Q: Which residue stands out at this site?

A: A glycine within a helix of the target, a Bacteroidales protein with a ParB-related ThiF-related cassette protein E domain. Lacking a side chain, it leaves a hollow among glutamates and nonpolar residues.

Q: The target sequence is: MNLFTTLSDVLGNGCTATITIAQKDGIMTVGVLPGNDLVKDAAKNSIVPLNISGTPEELDEGFVAAIAEPIKKTTGLLVDMAAYERAAEEAKAKSKMEEERKAAEKTRKEQYNGYVALAEANLKEQKYRDALKCVESARKVATDAEWPVLDTLERKINETSGSGALFGPADDKSDGKNVTLTQAKGKKKAAPVNEDAEDNEDNDGEE

The starting binder, a nanobody numbered sequentially along its chain, is: EVQLVESGGGLVQAGGSLRLSCVASGINSSLKVMAWYRQPPGNERDWVATIAGRITSLADSVKGRFTVSRDNAKNTLYLQMNSLEPEDTATYYCWDRSREIWGQGTLVTVSS

Folding the sequences together gives this model.
């Protein structure tokens, strides 16, 4: 039985075999180490090389038969390990993706709430153009469900100013200072916001 | 035309030893590539050992406890089993890989 035909029969798809041959004083020692590139190094440490020794004539007669069953068992284990590691890695990737999505939504919601609060503060200070700019900034990060709230706020600003936003009131106190959220903080440690309700994001469809 | 007959099985207590024999008979019955397999009750046959010329290999579950050997003058294959465990309970078969023939098997029962 030929060596390569036997190896082809016992190596599973994606498996490798490393063969080392050493000779001393007429005795050859042949090591066979099966592998699989998809199996992590820690799992590979449990796979022990199969070592067979003999004269060249003894190995020609018996080496192939002696390695067939041990190598078949080991490569079956490697295929199973590779499948397990692939499934675990896919589960980890989905979990990481979900955490990133939640963090992005938290950031978006904080920005939205910040711009709405700034718009309301500017309205109270009779800075009508500044208030409208804050509403526009909120729109850039708003969900579809948040737009009607912004429409109502924009309408309120326009009614309080006594004219449409395009014309601007004659006594508008806008100065541009209160239209930017992060103007003052290098080291902001969290002003947490109570956002319980989260709309679905239809987004990162992994499939 | 070659026949294989196993013998030496029986009941033994855990920690004990048995020596199985497989005698090849018939014309041109010289041993070439031979193996031992075992079939535990209710399970599939498992490989135990191979001997080809002077080259041997053993399953990991029996390394250090079992030894395979042969006597070419007697056309006999041996399996020496030491430190037997209840998990070694099985019907043991010898197999001639070159001729693709099996023996009838010999039962080994290891009690705790």
């Amino acid at each position: 039985m030929n060596l390569f035909t036997t190896l082809s029969d016992v190596l599973g798809n994606g498996c490798t075999a490393t063969i080392t041959i050493a000779q001393k004083d007429g005795i050859m020692t042949v090591g066979v180490l099966p592998g699989n590139d998809l199996v992590k190094d820690a799992a590979k440490n449990s796979i022990v090389p199969l070592n067979i020794s003999g004269t060249p004539e003894e190995l020609d007669e018996g080496f192939v038969a002696a390695i067939a069953e041990p190598i078949k068992k080991t490569t079956g284990l490697l295929v199973d390990m590779a499948a397990y590691e692939r499934a675990a890695e896919e589960a980890k990737a989905k979990s990481k993706m979900e955490e990133e999505r939640k963090a992005a939504e938290k950031t978006r919601k904080e920005q939205y709430n910040g711009y709405v609060a700034l718009a309301e503060a500017n309205l109270k200070e009779q800075k009508y153009r500044d208030a409208l700019k804050c509403v526009e900034s909120a729109r850039k990060v708003a969900t579809d469900a948040e737009w009607p709230v912004l429409d109502t706020l924009e309408r309120k600003i326009n009614e309080t100013s006594g004219s449409g936003a395009l014309f601007g009131p004659a006594d508008d106190k806008s100065d541009g200072k209160n239209v930017t959220l992060t103007q003052a903080k290098g080291k902001k440690k969290a002003a947490p916001v109570n956002e319980d309700a989260e709309d679905n994001e239809d987004n990162d469809g992994e499939e | 035309e070659v026949q294989l007959v196993e013998s030496g099985g029986g009941l033994v207590q855990a920690g004990g030893s048995l020596r199985l024999s497989c005698v090849a008979s018939g014309i041109n019955s010289s041993l070439k590539v031979m193996a031992w397999y075992r079939q535990p009750p209710g399970n599939e046959r498992d490989w135990v050992a191979t001997i080809a010329g002077r080259i041997t290999s053993l399953a990991d579950s029996v390394k250090g406890r079992f030894t395979v050997s042969r006597d070419n003058a007697k056309n006999t294959l041996y399996l020496q089993m030491n430190s037997l465990e209840p998990e070694d309970t099985a019907t043991y078969y010898c197999w001639d890989r070159s001729r693709e023939i099996w023996g009838q098997g010999t039962l080994v029962t290891v009690s705790s």

What is the evidence for each edit?

A: Every structure and effect here comes from computer prediction rather than measurement. Edits are always in the binder, and each trial is compared with the best design so far.

Q: The first trial combines Gly53Ala and Ile55His in CDR2 with Arg97Asn in CDR3. Gly53 grazes target Glu61, Ile55 rests on target Ile52, Glu58 and Gly62, and Arg97 meets target Met1. Do these edits reduce predicted affinity?

A: Yes, sharply, and no reliable binding arrangement emerges. Polar histidine may suit that largely nonpolar patch poorly, though any of the edits could be responsible.

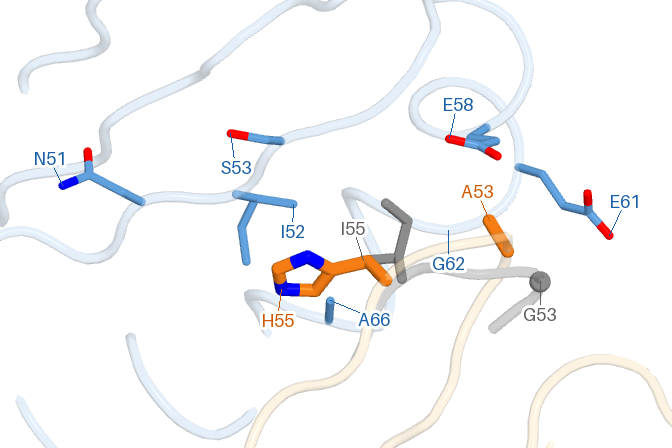
Ile55His and Gly53Ala overlaid on the earlier pose near target Ile52, Glu61 and Gly62, with old side chains gray, new ones orange and target residues blue. Each close-up shows one of several predicted models, with close polar atoms joined by dashes; a bond that most other predictions lack is treated as absent in the text.

Q: Next come Leu31Arg in CDR1, with Thr56Ile and Ser57Thr in CDR2. Leu31 has no lasting contact, Thr56 brushes target Ile52, and Ser57 lies against target Ala66, hydrogen bonding to its backbone. Tell me whether predicted binding is better or worse.

A: Better, so all three carry forward. Thr57 keeps the hydrogen bond and also reaches target Pro70, plausibly through its added methyl. Arg31 skims target Glu61, while Ile56 has no steady partner. Binder Asp46 gains a salt bridge to target Lys73, and binder Ile55 trades target Glu58 for Leu59.

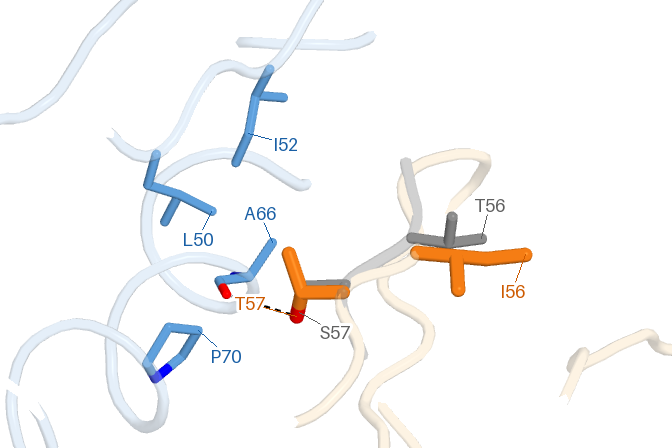
Ser57Thr and Thr56Ile beside target Ile52, Ala66 and Pro70.

Q: Arg54 in CDR2 lies along target Glu58 and forms a salt bridge with it, while Arg97 touches target Met1. Is the binder predicted to bind better with Arg54Asp and Arg97Met?

A: No, far worse, with no convincing placement. Aspartate would set a negative charge against Glu58, making repulsion a likely cause.

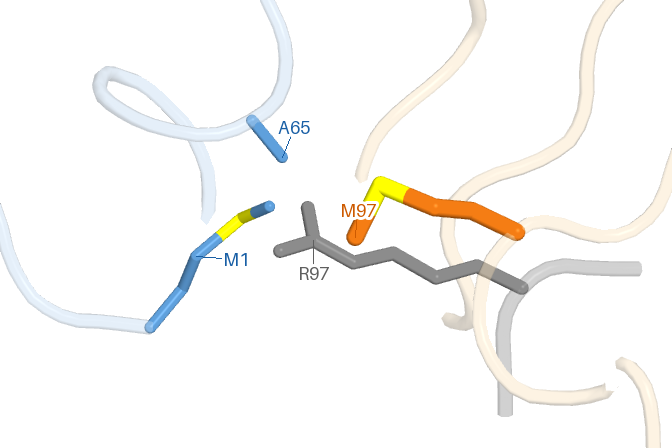
Arg97Met near target Met1 and Ala65.

Q: Gly53 sits at the edge of target Glu61, and Thr57 holds target Ala66 and Pro70. Rate Gly53Tyr with Thr57Asn as a modification to binding.

A: Very harmful, most likely; the prediction finds no dependable fit. Tyrosine may crowd the loop, or asparagine may fail to reproduce threonine's close fit.

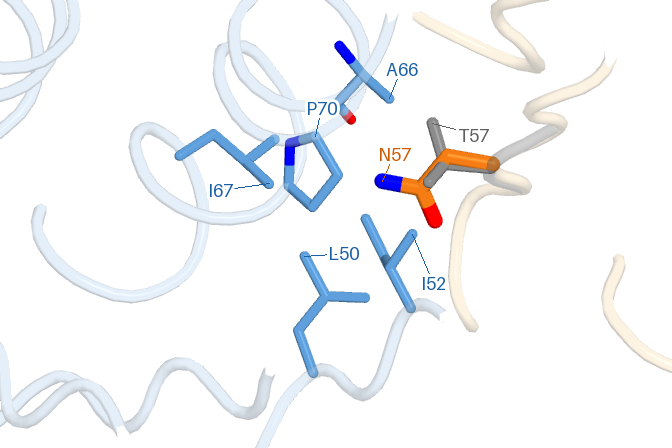
Thr57Asn overlaid on the earlier pose, by target Ala66 and Pro70.

Q: Val33 in CDR1 covers target Ala65, and Thr57 bonds to the backbone of target Ala66. Gain, loss or no change from Val33Ile with Thr57Ala?

A: A large predicted loss, leaving the complex uncertain. Alanine lacks threonine's hydroxyl and methyl, and isoleucine may be too big at 33. Their effects cannot be separated.

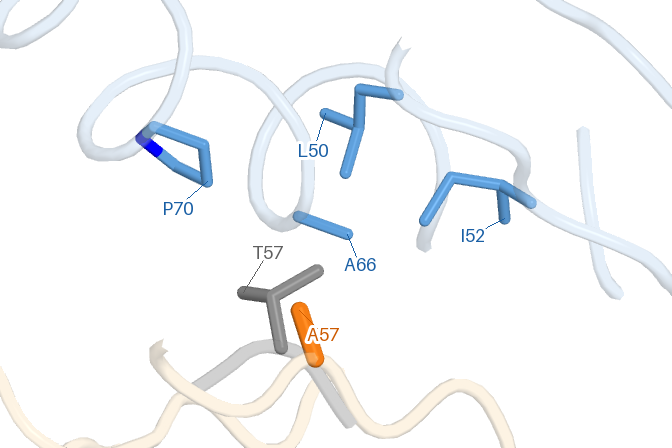
Thr57Ala near target Ala66 and Pro70.

Q: Now Arg54Lys accompanies Arg97Met, replacing the partners of target Glu58 and Met1. Does that reduce predicted affinity?

A: No, it stays about level, and the edits are not kept. Lys54 preserves the salt bridge, while Met97 settles on target Ala65 instead of Met1. Since methionine is tolerated here, aspartate at 54 probably caused the earlier pair's loss.

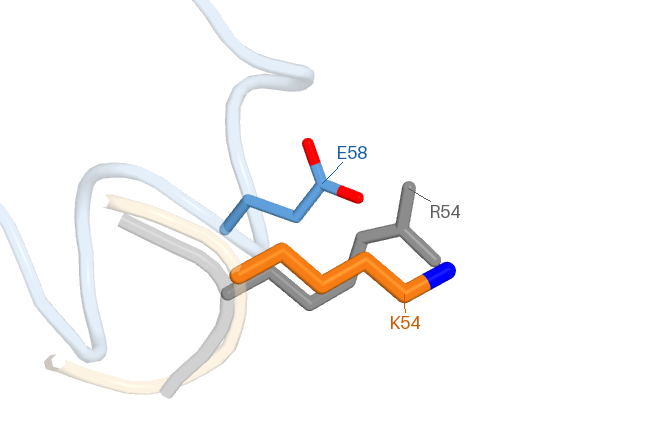
Arg54Lys beside target Glu58.

Q: Ile55 now touches target Ile52, Leu59, Gly62 and Ala66; Ile56 and CDR3's Ser98 have no regular partners. Tell me how Ile55Leu, Ile56Thr and Ser98Asp leave predicted binding.

A: About equal, so nothing carries forward. Leu55 adds target Glu58 and Phe63 but leaves Ala66, and Thr56 and Asp98 remain unengaged. Binder Thr57 picks up target Ile52 as binder Arg97 loses Met1, so the changes may cancel.

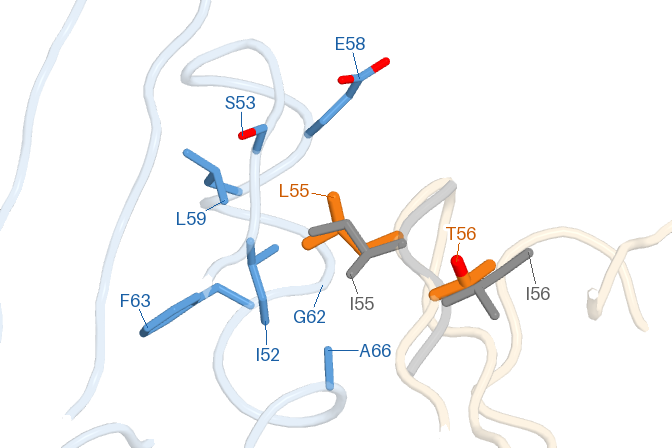
Ile55Leu and Ile56Thr near target Ile52, Leu59, Gly62 and Phe63.

Q: Ile55Leu, in that same patch, is now joined by Arg31Leu and Leu58Tyr. Arg31 skims target Glu61, and binder Leu58 in CDR2 has no stable contact. Is predicted binding better?

A: No, about the same, and the best design so far stands. Leu55 keeps isoleucine's partners and adds target Phe63, but binder Arg97 again loses Met1. Neither Leu31 nor Tyr58 engages, which may explain why they add little.

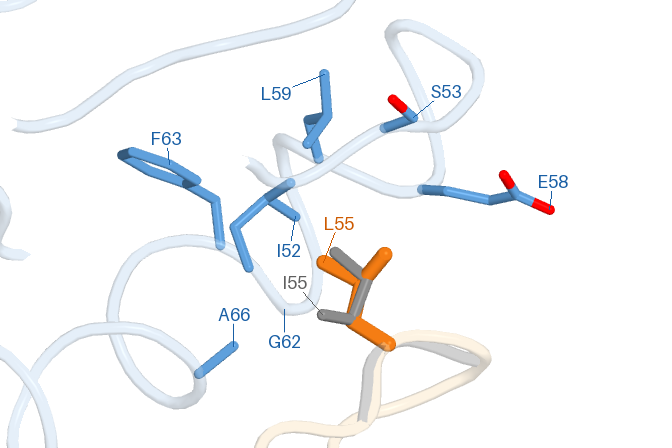
Ile55Leu among target Ile52, Leu59, Gly62, Phe63 and Ala66.

Q: Ser30 in CDR1 makes no steady contact, Ala52 in CDR2 sits on target Gly62, and Arg54 pairs with target Glu58. Rate Ser30Gly, Ala52Val and Arg54Trp together.

A: Strongly harmful, most likely, with no trustworthy arrangement. The glycine lets the binder approach so closely that valine may not fit, and tryptophan gives up the charge pairing.

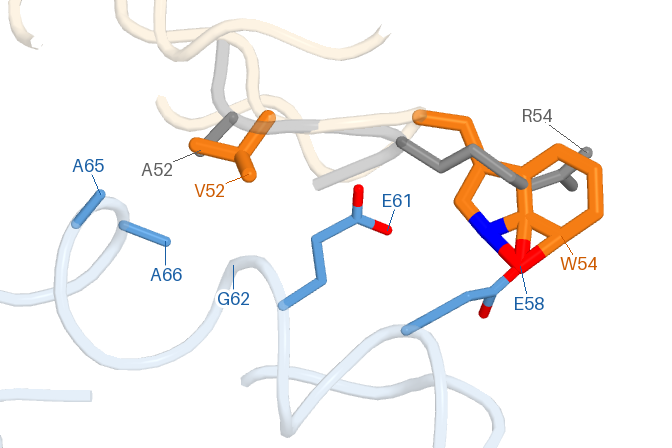
Ala52Val and Arg54Trp by target Glu58 and Gly62.

Q: Thr50 in CDR2 lightly touches target Ala65 and Ala66. Gain, loss or no change from Thr50Ser, with Ala52Ile over target Gly62 and Arg54Tyr opposite target Glu58?

A: A heavy predicted loss, again without a clear placement. Bulk at 52 and lost charge at 54 are plausible causes, but once more they come together.

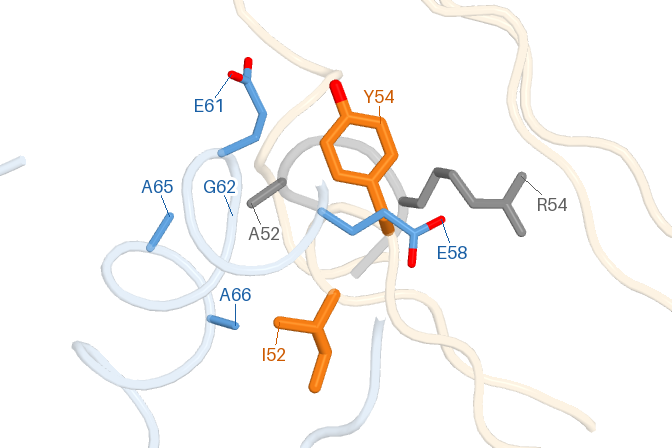
Arg54Tyr and Ala52Ile near target Glu58 and Gly62.

Q: Arg54Tyr, Thr57Met and Arg97Met replace the residues meeting target Glu58, Ala66 with Pro70, and Met1, respectively. Do they reduce predicted affinity?

A: Yes, greatly, and the binder has no settled position. Met97 was tolerated before, so suspicion falls on the lost salt bridge and on a long side chain without a hydroxyl at 57.

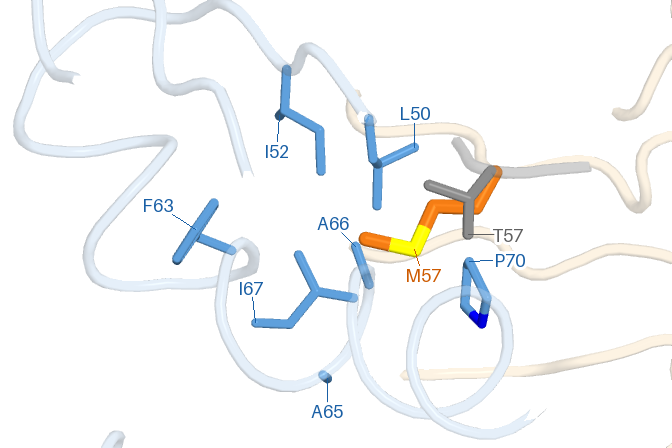
Thr57Met overlaid on the earlier pose, near target Ile52, Ala66 and Pro70.

Q: Arg31 is just within reach of target Glu61, and Arg54 bridges to target Glu58. Tell me whether Arg31Asn with Arg54Thr leaves predicted binding better or worse.

A: Worse, though less drastically. Thr54 hydrogen bonds to Glu58, and Asn31 has no lasting contact. Removing positive charge opposite these glutamates probably costs more than that bond restores.

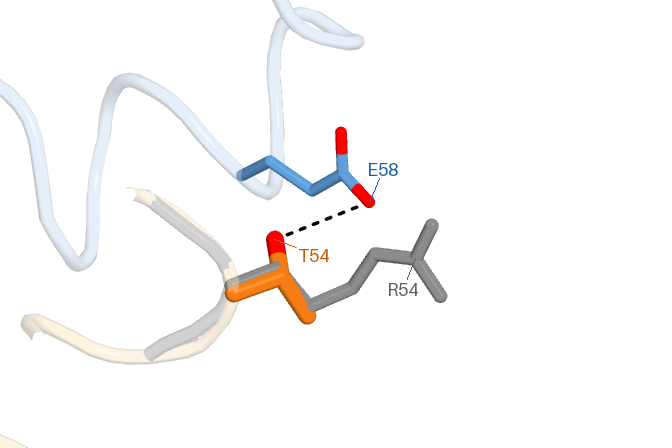
Arg54Thr beside target Glu58.

Q: Is the binder predicted to bind better with just Arg54Lys, opposite target Glu58, and Ile55Leu, in the patch around target Ile52 and Gly62?

A: Yes, better, and both are kept. Lys54 maintains the salt bridge, and Leu55 extends to target Phe63 while keeping isoleucine's contacts. Leucine's shape may fill the patch better. Each edit appeared in trials that came out level, so neither earns sole credit.

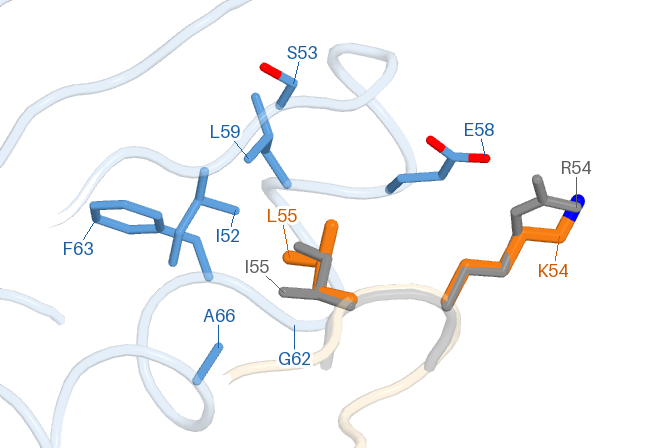
Ile55Leu and Arg54Lys with target Ile52, Glu58, Leu59 and Phe63.

Q: Thr50 brushes target Ala65 and Ala66, Ala52 covers target Gly62, and Leu55 fills the nonpolar patch. Rate Thr50Arg, Ala52Phe and Leu55Glu.

A: Severely harmful, most likely; no credible complex emerges. Large side chains probably crowd the helix, and glutamate would bury a charge close to the target's own acids.

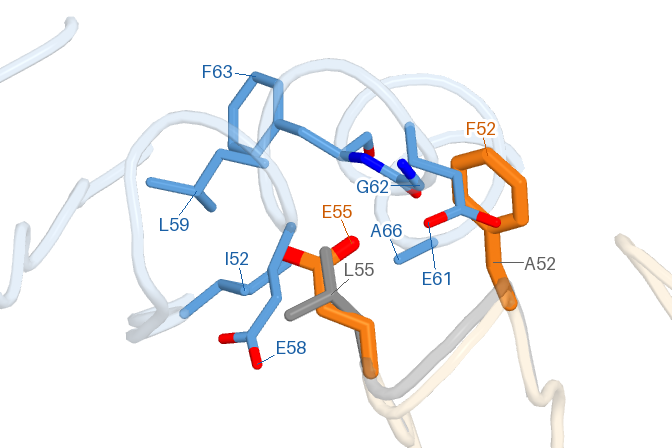
Leu55Glu and Ala52Phe overlaid on the earlier pose, by target Leu59, Gly62 and Phe63.

Q: Lys32 in CDR1 grazes target Glu61, Val33 meets target Ala65, and Leu55 reaches target Phe63 and its neighbours. Gain, loss or no change from Lys32Asn, Val33Asp and Leu55Thr?

A: A large predicted loss, with no reliable fit. Aspartate would face a nonpolar methyl, threonine may underfill the patch, and asparagine removes a charge near Glu61.

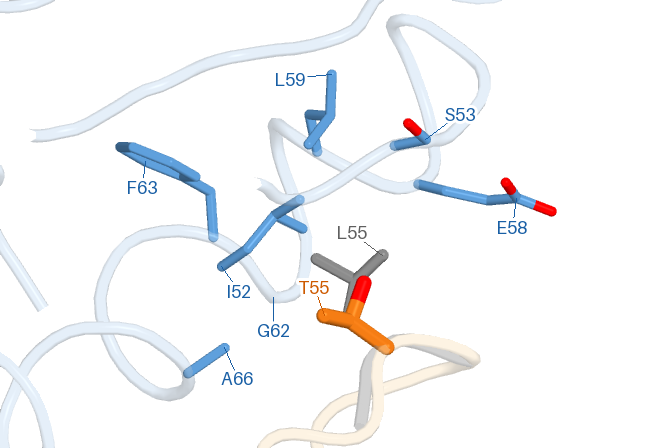
Leu55Thr overlaid on the earlier pose, near target Ile52, Leu59 and Phe63.

Q: Val33 rests on target Ala65, Arg97 touches target Met1, and Ser98 has no partner. Do Val33Pro, Arg97Met and Ser98Glu reduce predicted affinity?

A: No, they raise it, and all carry forward. Pro33 stays on Ala65, Met97 spans Met1 and Ala65, and Glu98 stays unengaged. In this design, binder Arg31 also forms a salt bridge with target Glu61. Proline may steady CDR1 while methionine extends the nonpolar cover, though neither is tested alone.

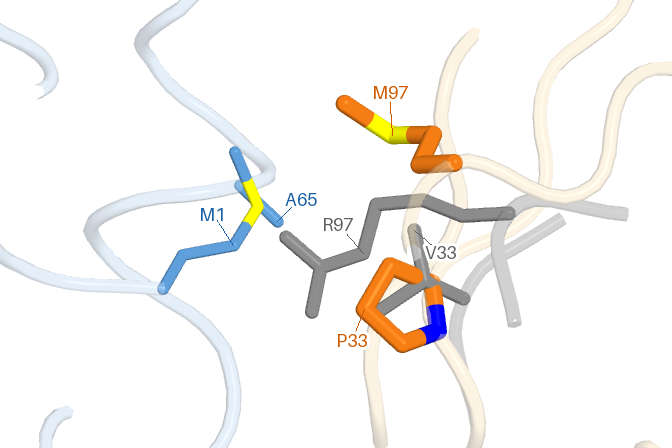
Arg97Met and Val33Pro beside target Met1 and Ala65.

Q: Arg31 pairs with target Glu61, Pro33 sits on target Ala65, and Thr50 skims target Ala65 and Ala66. Tell me how Arg31Asn, Pro33Leu and Thr50Val leave predicted binding.

A: Far worse. Asn31 loses the salt bridge, though binder Lys32 takes it over. Leu33 still touches Ala65, Val50 meets target Glu69, and binder Leu55 gains Ala66. However, binder Met97 loses Met1 and Ala65, and binder Thr57 loses Ile52. The bulkier leucine may displace Met97.

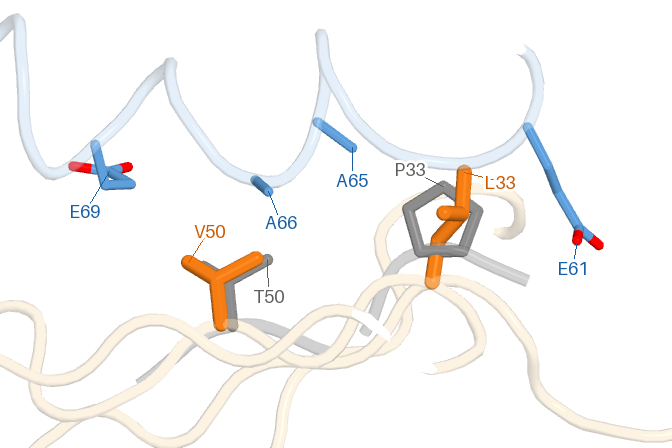
Thr50Val and Pro33Leu near target Ala65, Ala66 and Glu69.

Q: Which design is best overall?

A: The one that adds Val33Pro, Arg97Met and Ser98Glu to the earlier kept edits. It is predicted to bind far better than the start, with moderate confidence in its interface.

Its sequence is: EVQLVESGGGLVQAGGSLRLSCVASGINSSRKPMAWYRQPPGNERDWVATIAGKLITLADSVKGRFTVSRDNAKNTLYLQMNSLEPEDTATYYCWDMEREIWGQGTLVTVSS

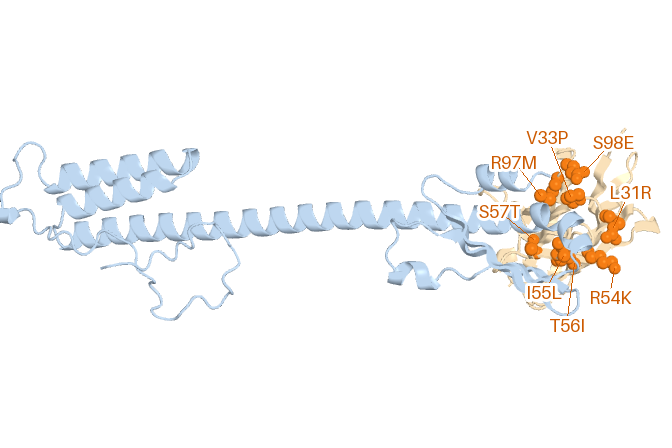
The whole final complex, with the target pale blue, the binder pale orange and side chains that differ from the start as orange spheres.

Q: What does this target want from a binder?

A: The predictions favor close nonpolar contact along its helix: small Ala52 over target Gly62, Leu55 among target Ile52, Leu59 and Phe63, and compact Pro33 with Met97 around target Ala65. Binder Thr57 supplies a hydrogen bond to the backbone of target Ala66 and contact with Pro70.

Around that core, they favor Arg31 near target Glu61 and lysine or arginine at 54 near target Glu58, although the final Lys54 touches it without a salt bridge. In the unedited framework, Tyr37 hydrogen bonds to target Glu69, Trp47 covers Glu69 and Pro70, and Asp46 pairs with Lys73.

They disfavor enlarging binder position 52, placing polar groups at 55, removing the positive charge at 54, dropping the hydroxyl at 57, and adding bulk or negative charge at 33. Each of these warnings is inferred from edits made in combination.